# Minibinder mutations against a PTS EIIA domain

The target was the PTS EIIA type-4 domain-containing protein from Dolosigranulum pigrum.

Target sequence: MLGILVTGHGKFSEGLLHSLEMIAGKKNNVKNVIFEENMNLEVYTETINQSIKYFQETYDGVVVLTDLKGGTPFNVSLMESQSLSHVEVLAGANLPMLIEGTMKSEFYDSVEKLAKELVITGKTGVERGVIDSKDDETVIEEDGI

Starting minibinder: QLTRSEKERKFRRILRRAKRKGKAMGITLISDYIDDDVRSYIKSLSDEDRKIFLDLLIKIMLQ

Predicted complex (target, then binder):
Amino acid sequence: MLGILVTGHGKFSEGLLHSLEMIAGKKNNVKNVIFEENMNLEVYTETINQSIKYFQETYDGVVVLTDLKGGTPFNVSLMESQSLSHVEVLAGANLPMLIEGTMKSEFYDSVEKLAKELVITGKTGVERGVIDSKDDETVIEEDGI
Amino acid sequence: QLTRSEKERKFRRILRRAKRKGKAMGITLISDYIDDDVRSYIKSLSDEDRKIFLDLLIKIMLQ
């Protein structure tokens, strides 16, 4: 079983976690850490370090979802994880990544496997809405087979 | 033994049955109608089949 840690600027992680809870319910293995403008960087860094270590001790590892590549949440999470095993840090996180990560976290024991799948999910979860595309295939749905 | 298509059809039937059972019990969140029997089934699958099952579950959840 894996842990999920969500962290980003302002209410990024709080908003994603609230949306997840509406869709999938509350999950004990999914937590957030807020990075606020007025937060002392040393306090934030220690909070991230303690959170990652707690997840490593409680679960088989942790996937850290961050908002922006090269931002403080991403850089601190990478720096604090570099001496640790079973930690993967992703940037550009979105709600599809968090939902899929959460649902798979109960059944996965490889942090690397989950992280690689979530990168694909994050990229494919971004799509331009188009109405003029219509699939001509007939979808046959069988109930009660 | 089973083809991928046959596995996906089997998994969809299991998920539809779990959804109907959960609705009859007043469960409203799709993730909450996966009971211990369904969880044990998911855990019994190979890594490949587990991924197929969970991908289908998430797809249904988001509908």

All structures and outcomes here were computed rather than measured, and may not reflect real binding.

## Step 1: L29K/I30L

The first mutations evaluated were L29K/I30L, and the resulting binder was predicted to hold the target far more tightly than the starting design. In the binder's loop, L29 had only grazed the target and I30 had made no lasting contact. K29 hydrogen-bonded to the backbone of target E21 and M22, while L30 paired backbones with I23 and nestled against I23, A24 and M103. Binder S31 gained a backbone pairing with target A24, and binder I34 and R50 reached target F107. Anchoring the loop probably explained the gain. This became the baseline.

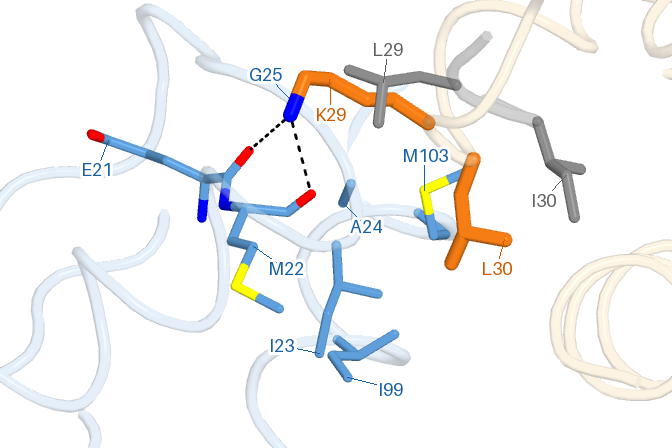
L29K/I30L near target E21 to G25 and M103, with old side chains gray, new ones orange and target residues blue. In every panel, a dashed line is a polar contact in that particular model; some don't hold up in repeat predictions, and the text doesn't count them.

## Step 2: L30G/S31V/R50F

Next came L30G/S31V/R50F, predicted to bind far more loosely than the baseline. The complex could not be modelled reliably, so the new contacts were unknown. Glycine removed the leucine side chain and would make the loop more flexible, a plausible but unisolated cause.

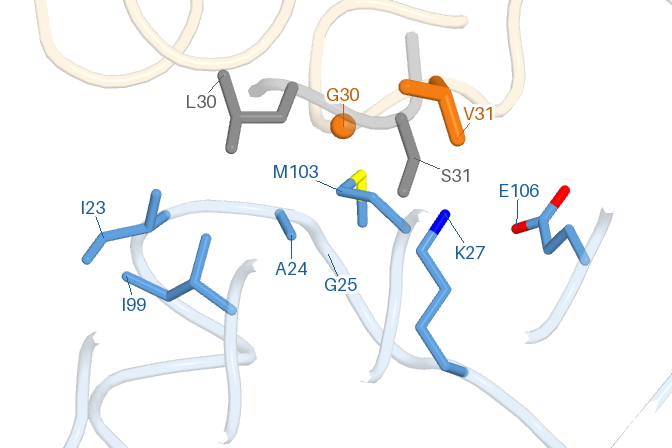
L30G/S31V beside target I23, A24, K27 and M103.

## Step 3: I34L/S46N

The predicted affinity conferred by I34L/S46N trailed that of the baseline. Binder loop residue 34 touched target M103 and F107 either way, and loop residue 46 stayed clear of the target. Binder R39 came near the similarly charged target K27, but the contacts offered no firm explanation.

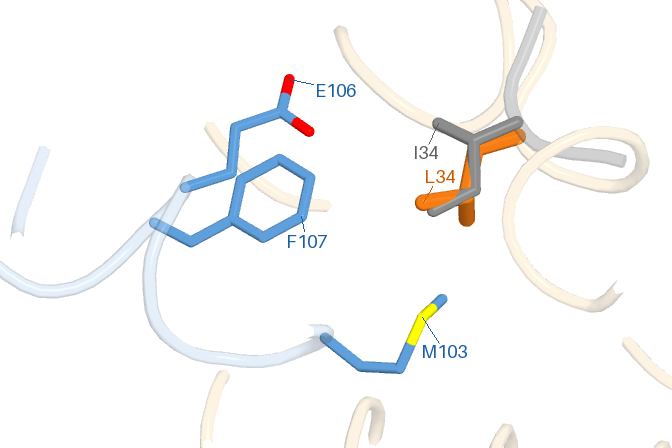
I34L beside target M103, E106 and F107.

## Step 4: L30I/D47E/L62V

The L30I/D47E/L62V variant was compared with the baseline, and its modelled binding was much worse. I30 lost leucine's steady contacts, and binder S31 lost its backbone pairing with target A24. In binder helix 3, E47 kept the salt bridge to target K113, and V62 met I99. Isoleucine branches next to the backbone, which may have suited the loop poorly.

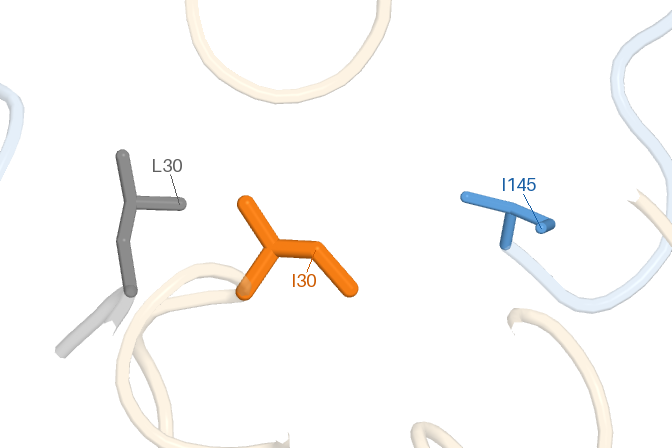
L30I near target I145, with the old binder laid onto the new pose.

## Step 5: K43N/S46N/L57F

After K43N/S46N/L57F, the predicted affinity was higher. In binder helix 3, L57 had scarcely reached target M103, whereas F57 rested against it. Residue 43, in binder helix 2, kept touching target F107, and N46 remained out of contact. Aromatic rings pair well with methionine, making F57 a plausible contributor, though it was not tested alone. All three mutations entered the baseline.

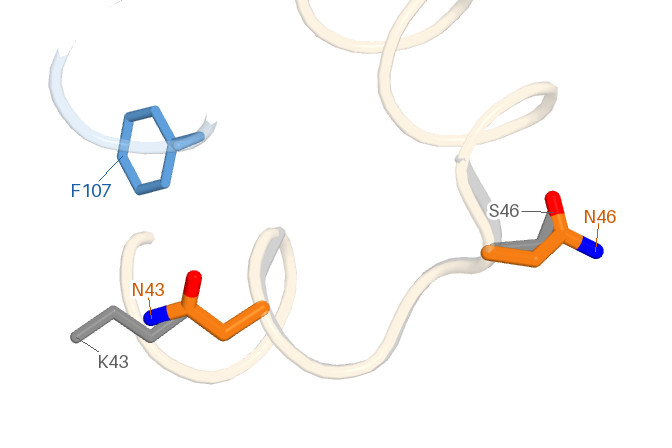
K43N/S46N with target F107.

## Step 6: L30K/D55G

With L30K/D55G under evaluation, the model predicted a far looser binder than the baseline and found no trustworthy arrangement. Lysine brought a charge to the position facing nonpolar target I23, A24 and M103. Glycine, which tends to destabilize helices, removed the acid in binder helix 3 that had paired with target K104. Either could have been responsible.

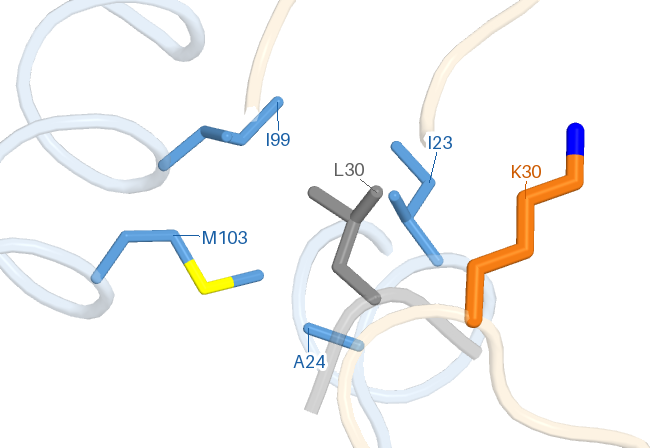
L30K beside target I23, A24, I99 and M103.

## Step 7: L30V/R50Q

L30V/R50Q was expected to bind more loosely than the baseline. V30 kept the backbone pairing with target I23, but of leucine's packing partners it retained only M103. In binder helix 3, Q50 touched target Y108 as well as F107. Valine may have been too short to cover leucine's patch.

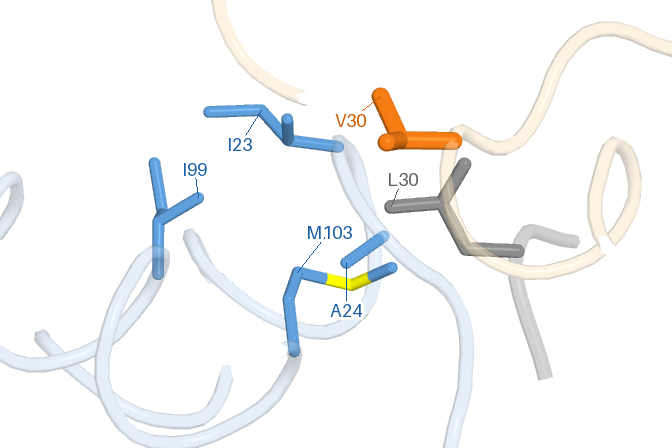
L30V beside target I23, A24, I99 and M103.

## Step 8: D47E/R50S/I58N

The computed affinity conferred by D47E/R50S/I58N fell far short of the baseline's, and the binder's placement was uncertain. These helix 3 positions had supplied a salt bridge to target K113, contact with F107, and packing against E100 and M103, respectively. Small polar side chains at 50 and 58 may have covered that surface poorly.

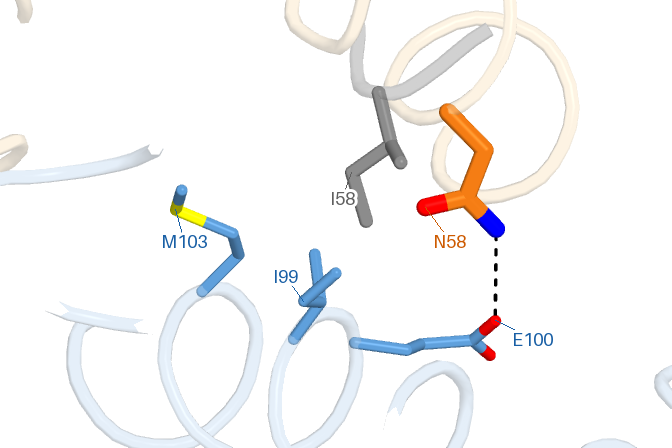
I58N beside target I99, E100 and M103.

## Step 9: D55F/L62M

Set against the baseline, the D55F/L62M variant was predicted to bind worse. Binder D55 had bridged to target K104 despite lying near the acidic E100, whereas F55 found no lasting partner. Near the binder's end, M62 reached target I99, where leucine had only brushed I23. The lost salt bridge may have outweighed that addition.

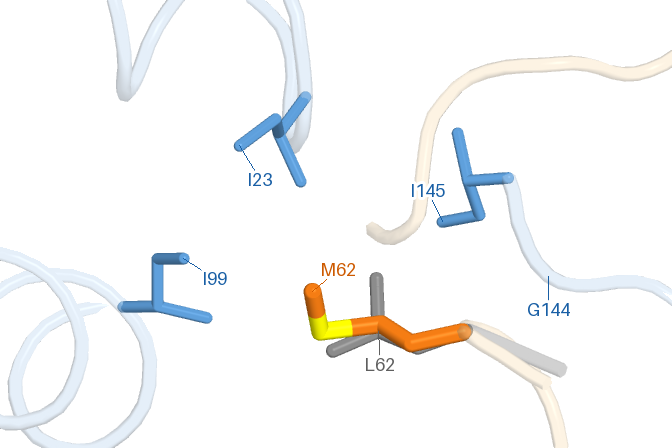
L62M near target I23, I99, G144 and I145.

## Step 10: S31A/R50L/F57S

After S31A/R50L/F57S, the expected affinity was much lower. A31 touched target M103 but lacked serine's hydrogen bonds to A24, and S57 no longer reached M103. L50 met target F107 and Y108, while binder R39 and N43 came away from F107. The losses probably added up across the loop and helices.

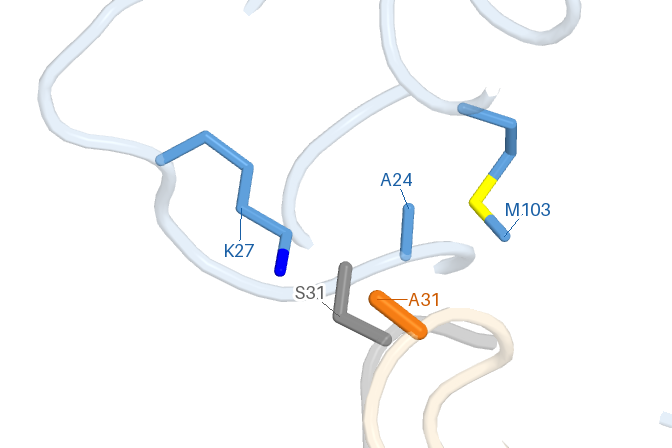
S31A beside target A24, K27 and M103.

## Step 11: S31W/K51W

Evaluating S31W/K51W gave a binder predicted to be far looser than the baseline. W31 spread over target L20, A24, G25, K27, I99, T102 and M103, and W51, in binder helix 3, kept lysine's contact with target E117. However, binder L30 lost its packing against target I23 and M103. The bulky ring at 31 may have displaced its neighbor, so added contact need not be a benefit.

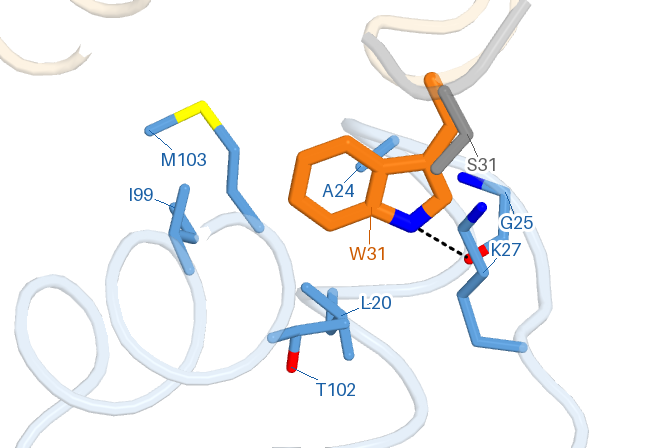
S31W among target L20, A24, G25, K27, I99, T102 and M103.

## Step 12: S31V/R50M

S31V/R50M was predicted to be about indistinguishable from the baseline. V31 lacked serine's hydroxyl but preserved the backbone pairing with target A24 and touched A24, K27 and M103. M50 lay against target F107 and Y108. New packing may have offset the lost hydrogen bond, and valine at 31 now seemed an unlikely sole cause of the drop in step 2. Neither mutation was carried forward.

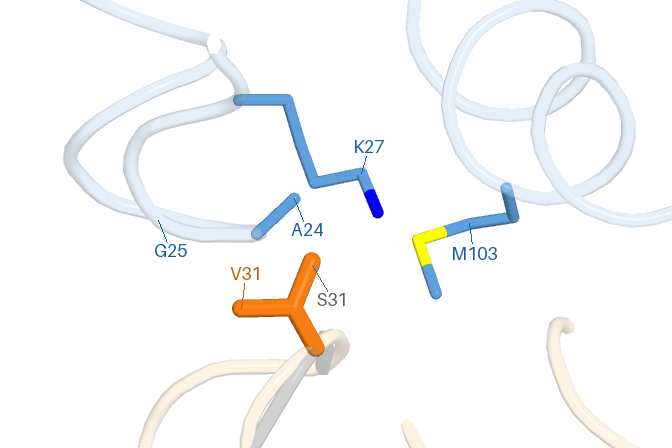
S31V beside target A24, G25, K27 and M103.

## Step 13: L30F/D55A

The modelled affinity conferred by L30F/D55A lagged far behind the baseline's. F30 kept leucine's contacts and added target I99, but binder S31 lost its backbone pairing with target A24, and binder R50 left target F107. A55 could not bridge to target K104. An oversized ring, the missing salt bridge, or both could have accounted for this.

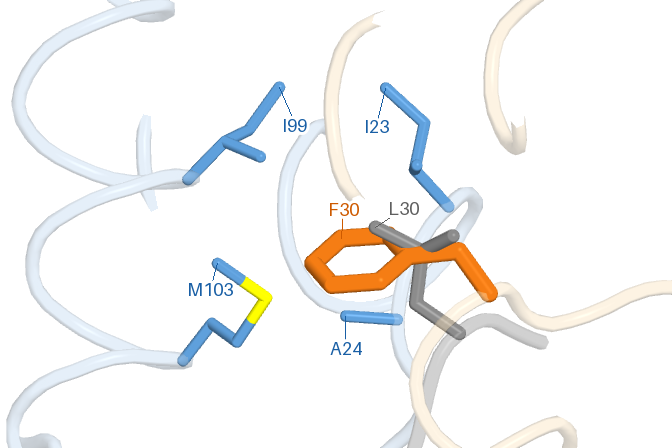
L30F beside target I23, A24, I99 and M103.

## Step 14: A18V/R50K

The A18V/R50K variant was compared with the baseline, and its predicted binding was better. Binder R50 had simply leaned on target F107, whereas K50 touched F107 and Y108 and hydrogen-bonded to the F107 backbone. Glutamine, leucine and methionine had also reached Y108, so the hydrogen bond seemed the distinguishing feature. Residue 18, in binder helix 1, had no steady target contact either way, though an indirect effect remained possible. Both mutations joined the baseline.

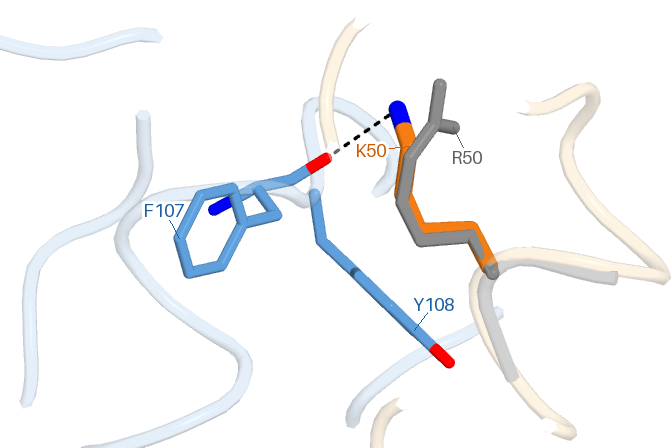
R50K beside target F107 and Y108.

## Step 15: L30I/S31P/K51E

After L30I/S31P/K51E, the computed affinity was far lower. I30 held on to target I23 and M103 but not A24. P31 touched A24 and M103 but, having neither a backbone NH nor a hydroxyl, lost serine's hydrogen bonds. E51 formed a salt bridge with target K113 while sitting near the acidic E117. The weakened loop was a likely contributor.

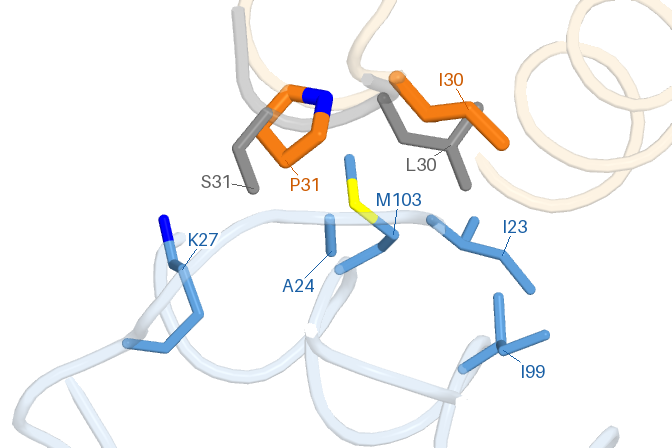
L30I/S31P beside target I23, A24, K27 and M103.

## Step 16: K29E/L62N

When K29E/L62N was evaluated, the resulting binder was predicted to be looser than the baseline. E29 still touched target G25 but lost the hydrogen bonds to the E21 and M22 backbone. Lysine can donate to backbone carbonyls and glutamate cannot, which probably mattered. Binder residue 62 only skimmed target I23 before and after.

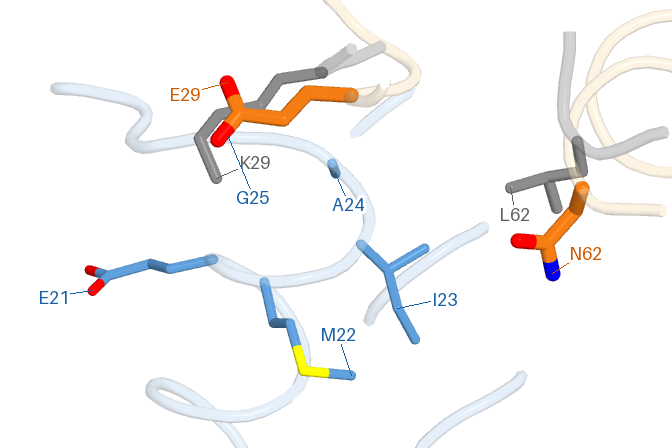
K29E/L62N with target E21 to G25.

## Step 17: L30H/I58L

L30H/I58L was expected to be far looser than the baseline. H30 kept the backbone pairing with target I23 but none of leucine's packing. Binder S31 lost its pairing with target A24 and hydrogen-bonded to K27. Since L58 preserved the contacts with target E100 and M103, suspicion fell mainly on placing a polar ring against a nonpolar patch.

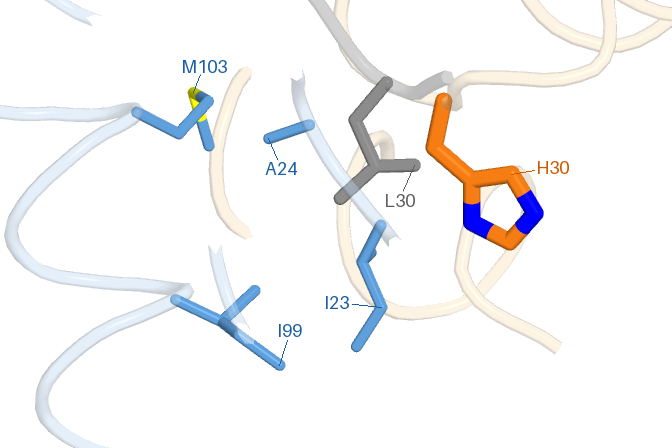
L30H beside target I23, A24, I99 and M103.

## Step 18: L30I/I34V/F57W

The predicted affinity conferred by L30I/I34V/F57W was far below the baseline's. I30 retained its backbone pairing with target I23 but stopped packing against that residue. The shorter V34 hardly reached target F107, while W57 still met M103. Thinner packing along the binder's loop may have been the cause.

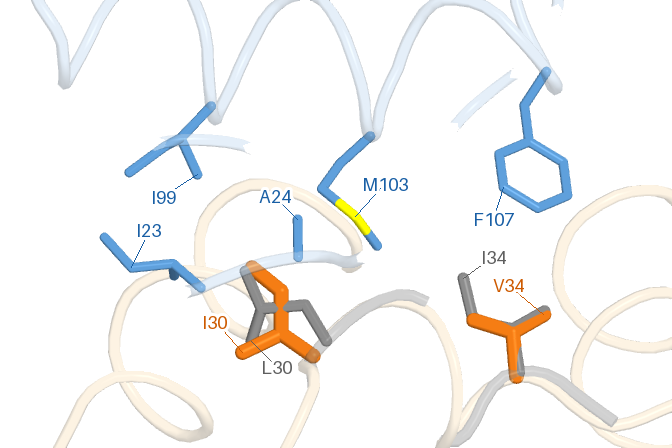
L30I/I34V beside target I23, A24, M103 and F107.

## Step 19: K29R/I42Q/K50A

Against the baseline, the K29R/I42Q/K50A variant was predicted to bind much worse. R29 kept the positive charge but not the hydrogen bonds to target E21 and M22. A50 lost its hold on target F107 and Y108. In binder helix 2, Q42 still touched target F107, but R39 and N43 no longer did. Losing both lysines' hydrogen bonds probably contributed.

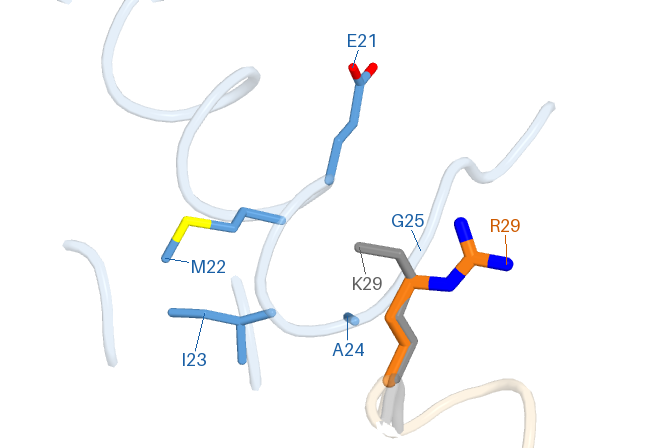
K29R beside target E21 to G25.

## What this target wants from a binder

The best design came from step 14 and carried A18V/L29K/I30L/K43N/S46N/R50K/L57F. It was predicted to bind far better than the starting design, with a confidently modelled interface.

Final minibinder: QLTRSEKERKFRRILRRVKRKGKAMGITKLSDYIDDDVRSYINSLNDEDKKIFLDLFIKIMLQ

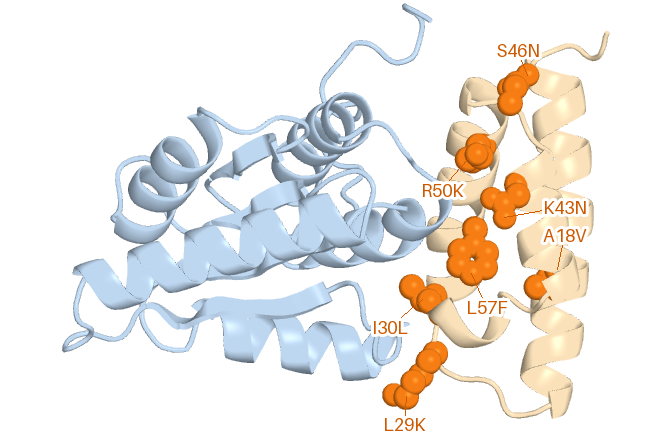
The whole final complex, with the target pale blue, the binder pale orange and the side chains that differ from the start as orange spheres.

Because mutations always came in groups, preferences at single positions were inferences. Above all, the predictions favored a binder loop fastened to target residues 21 to 25. That meant lysine at 29 to hydrogen-bond with the target backbone, leucine at 30 to cover I23, A24 and M103, and a compact residue at 31 that paired backbones with A24, either serine or possibly valine.

Around target F107, the predictions favored binder I34, R39, I42, N43 and L54, together with lysine at 50 to reach the backbone. Target M103 suited substantial nonpolar side chains, supplied by binder F57 and I58. Salt bridges completed the interface, joining binder R39, D47 and D55 to target E106, K113 and K104, respectively.

The predictions disfavored every variant that replaced binder L30, even with isoleucine, and every one that replaced K29, I34, D55 or I58. They also disfavored variants with alanine, proline or tryptophan at 31, or with very short side chains at 50 or 57. Extra bulk was best avoided where it came at the cost of the loop's existing packing and backbone hydrogen bonds.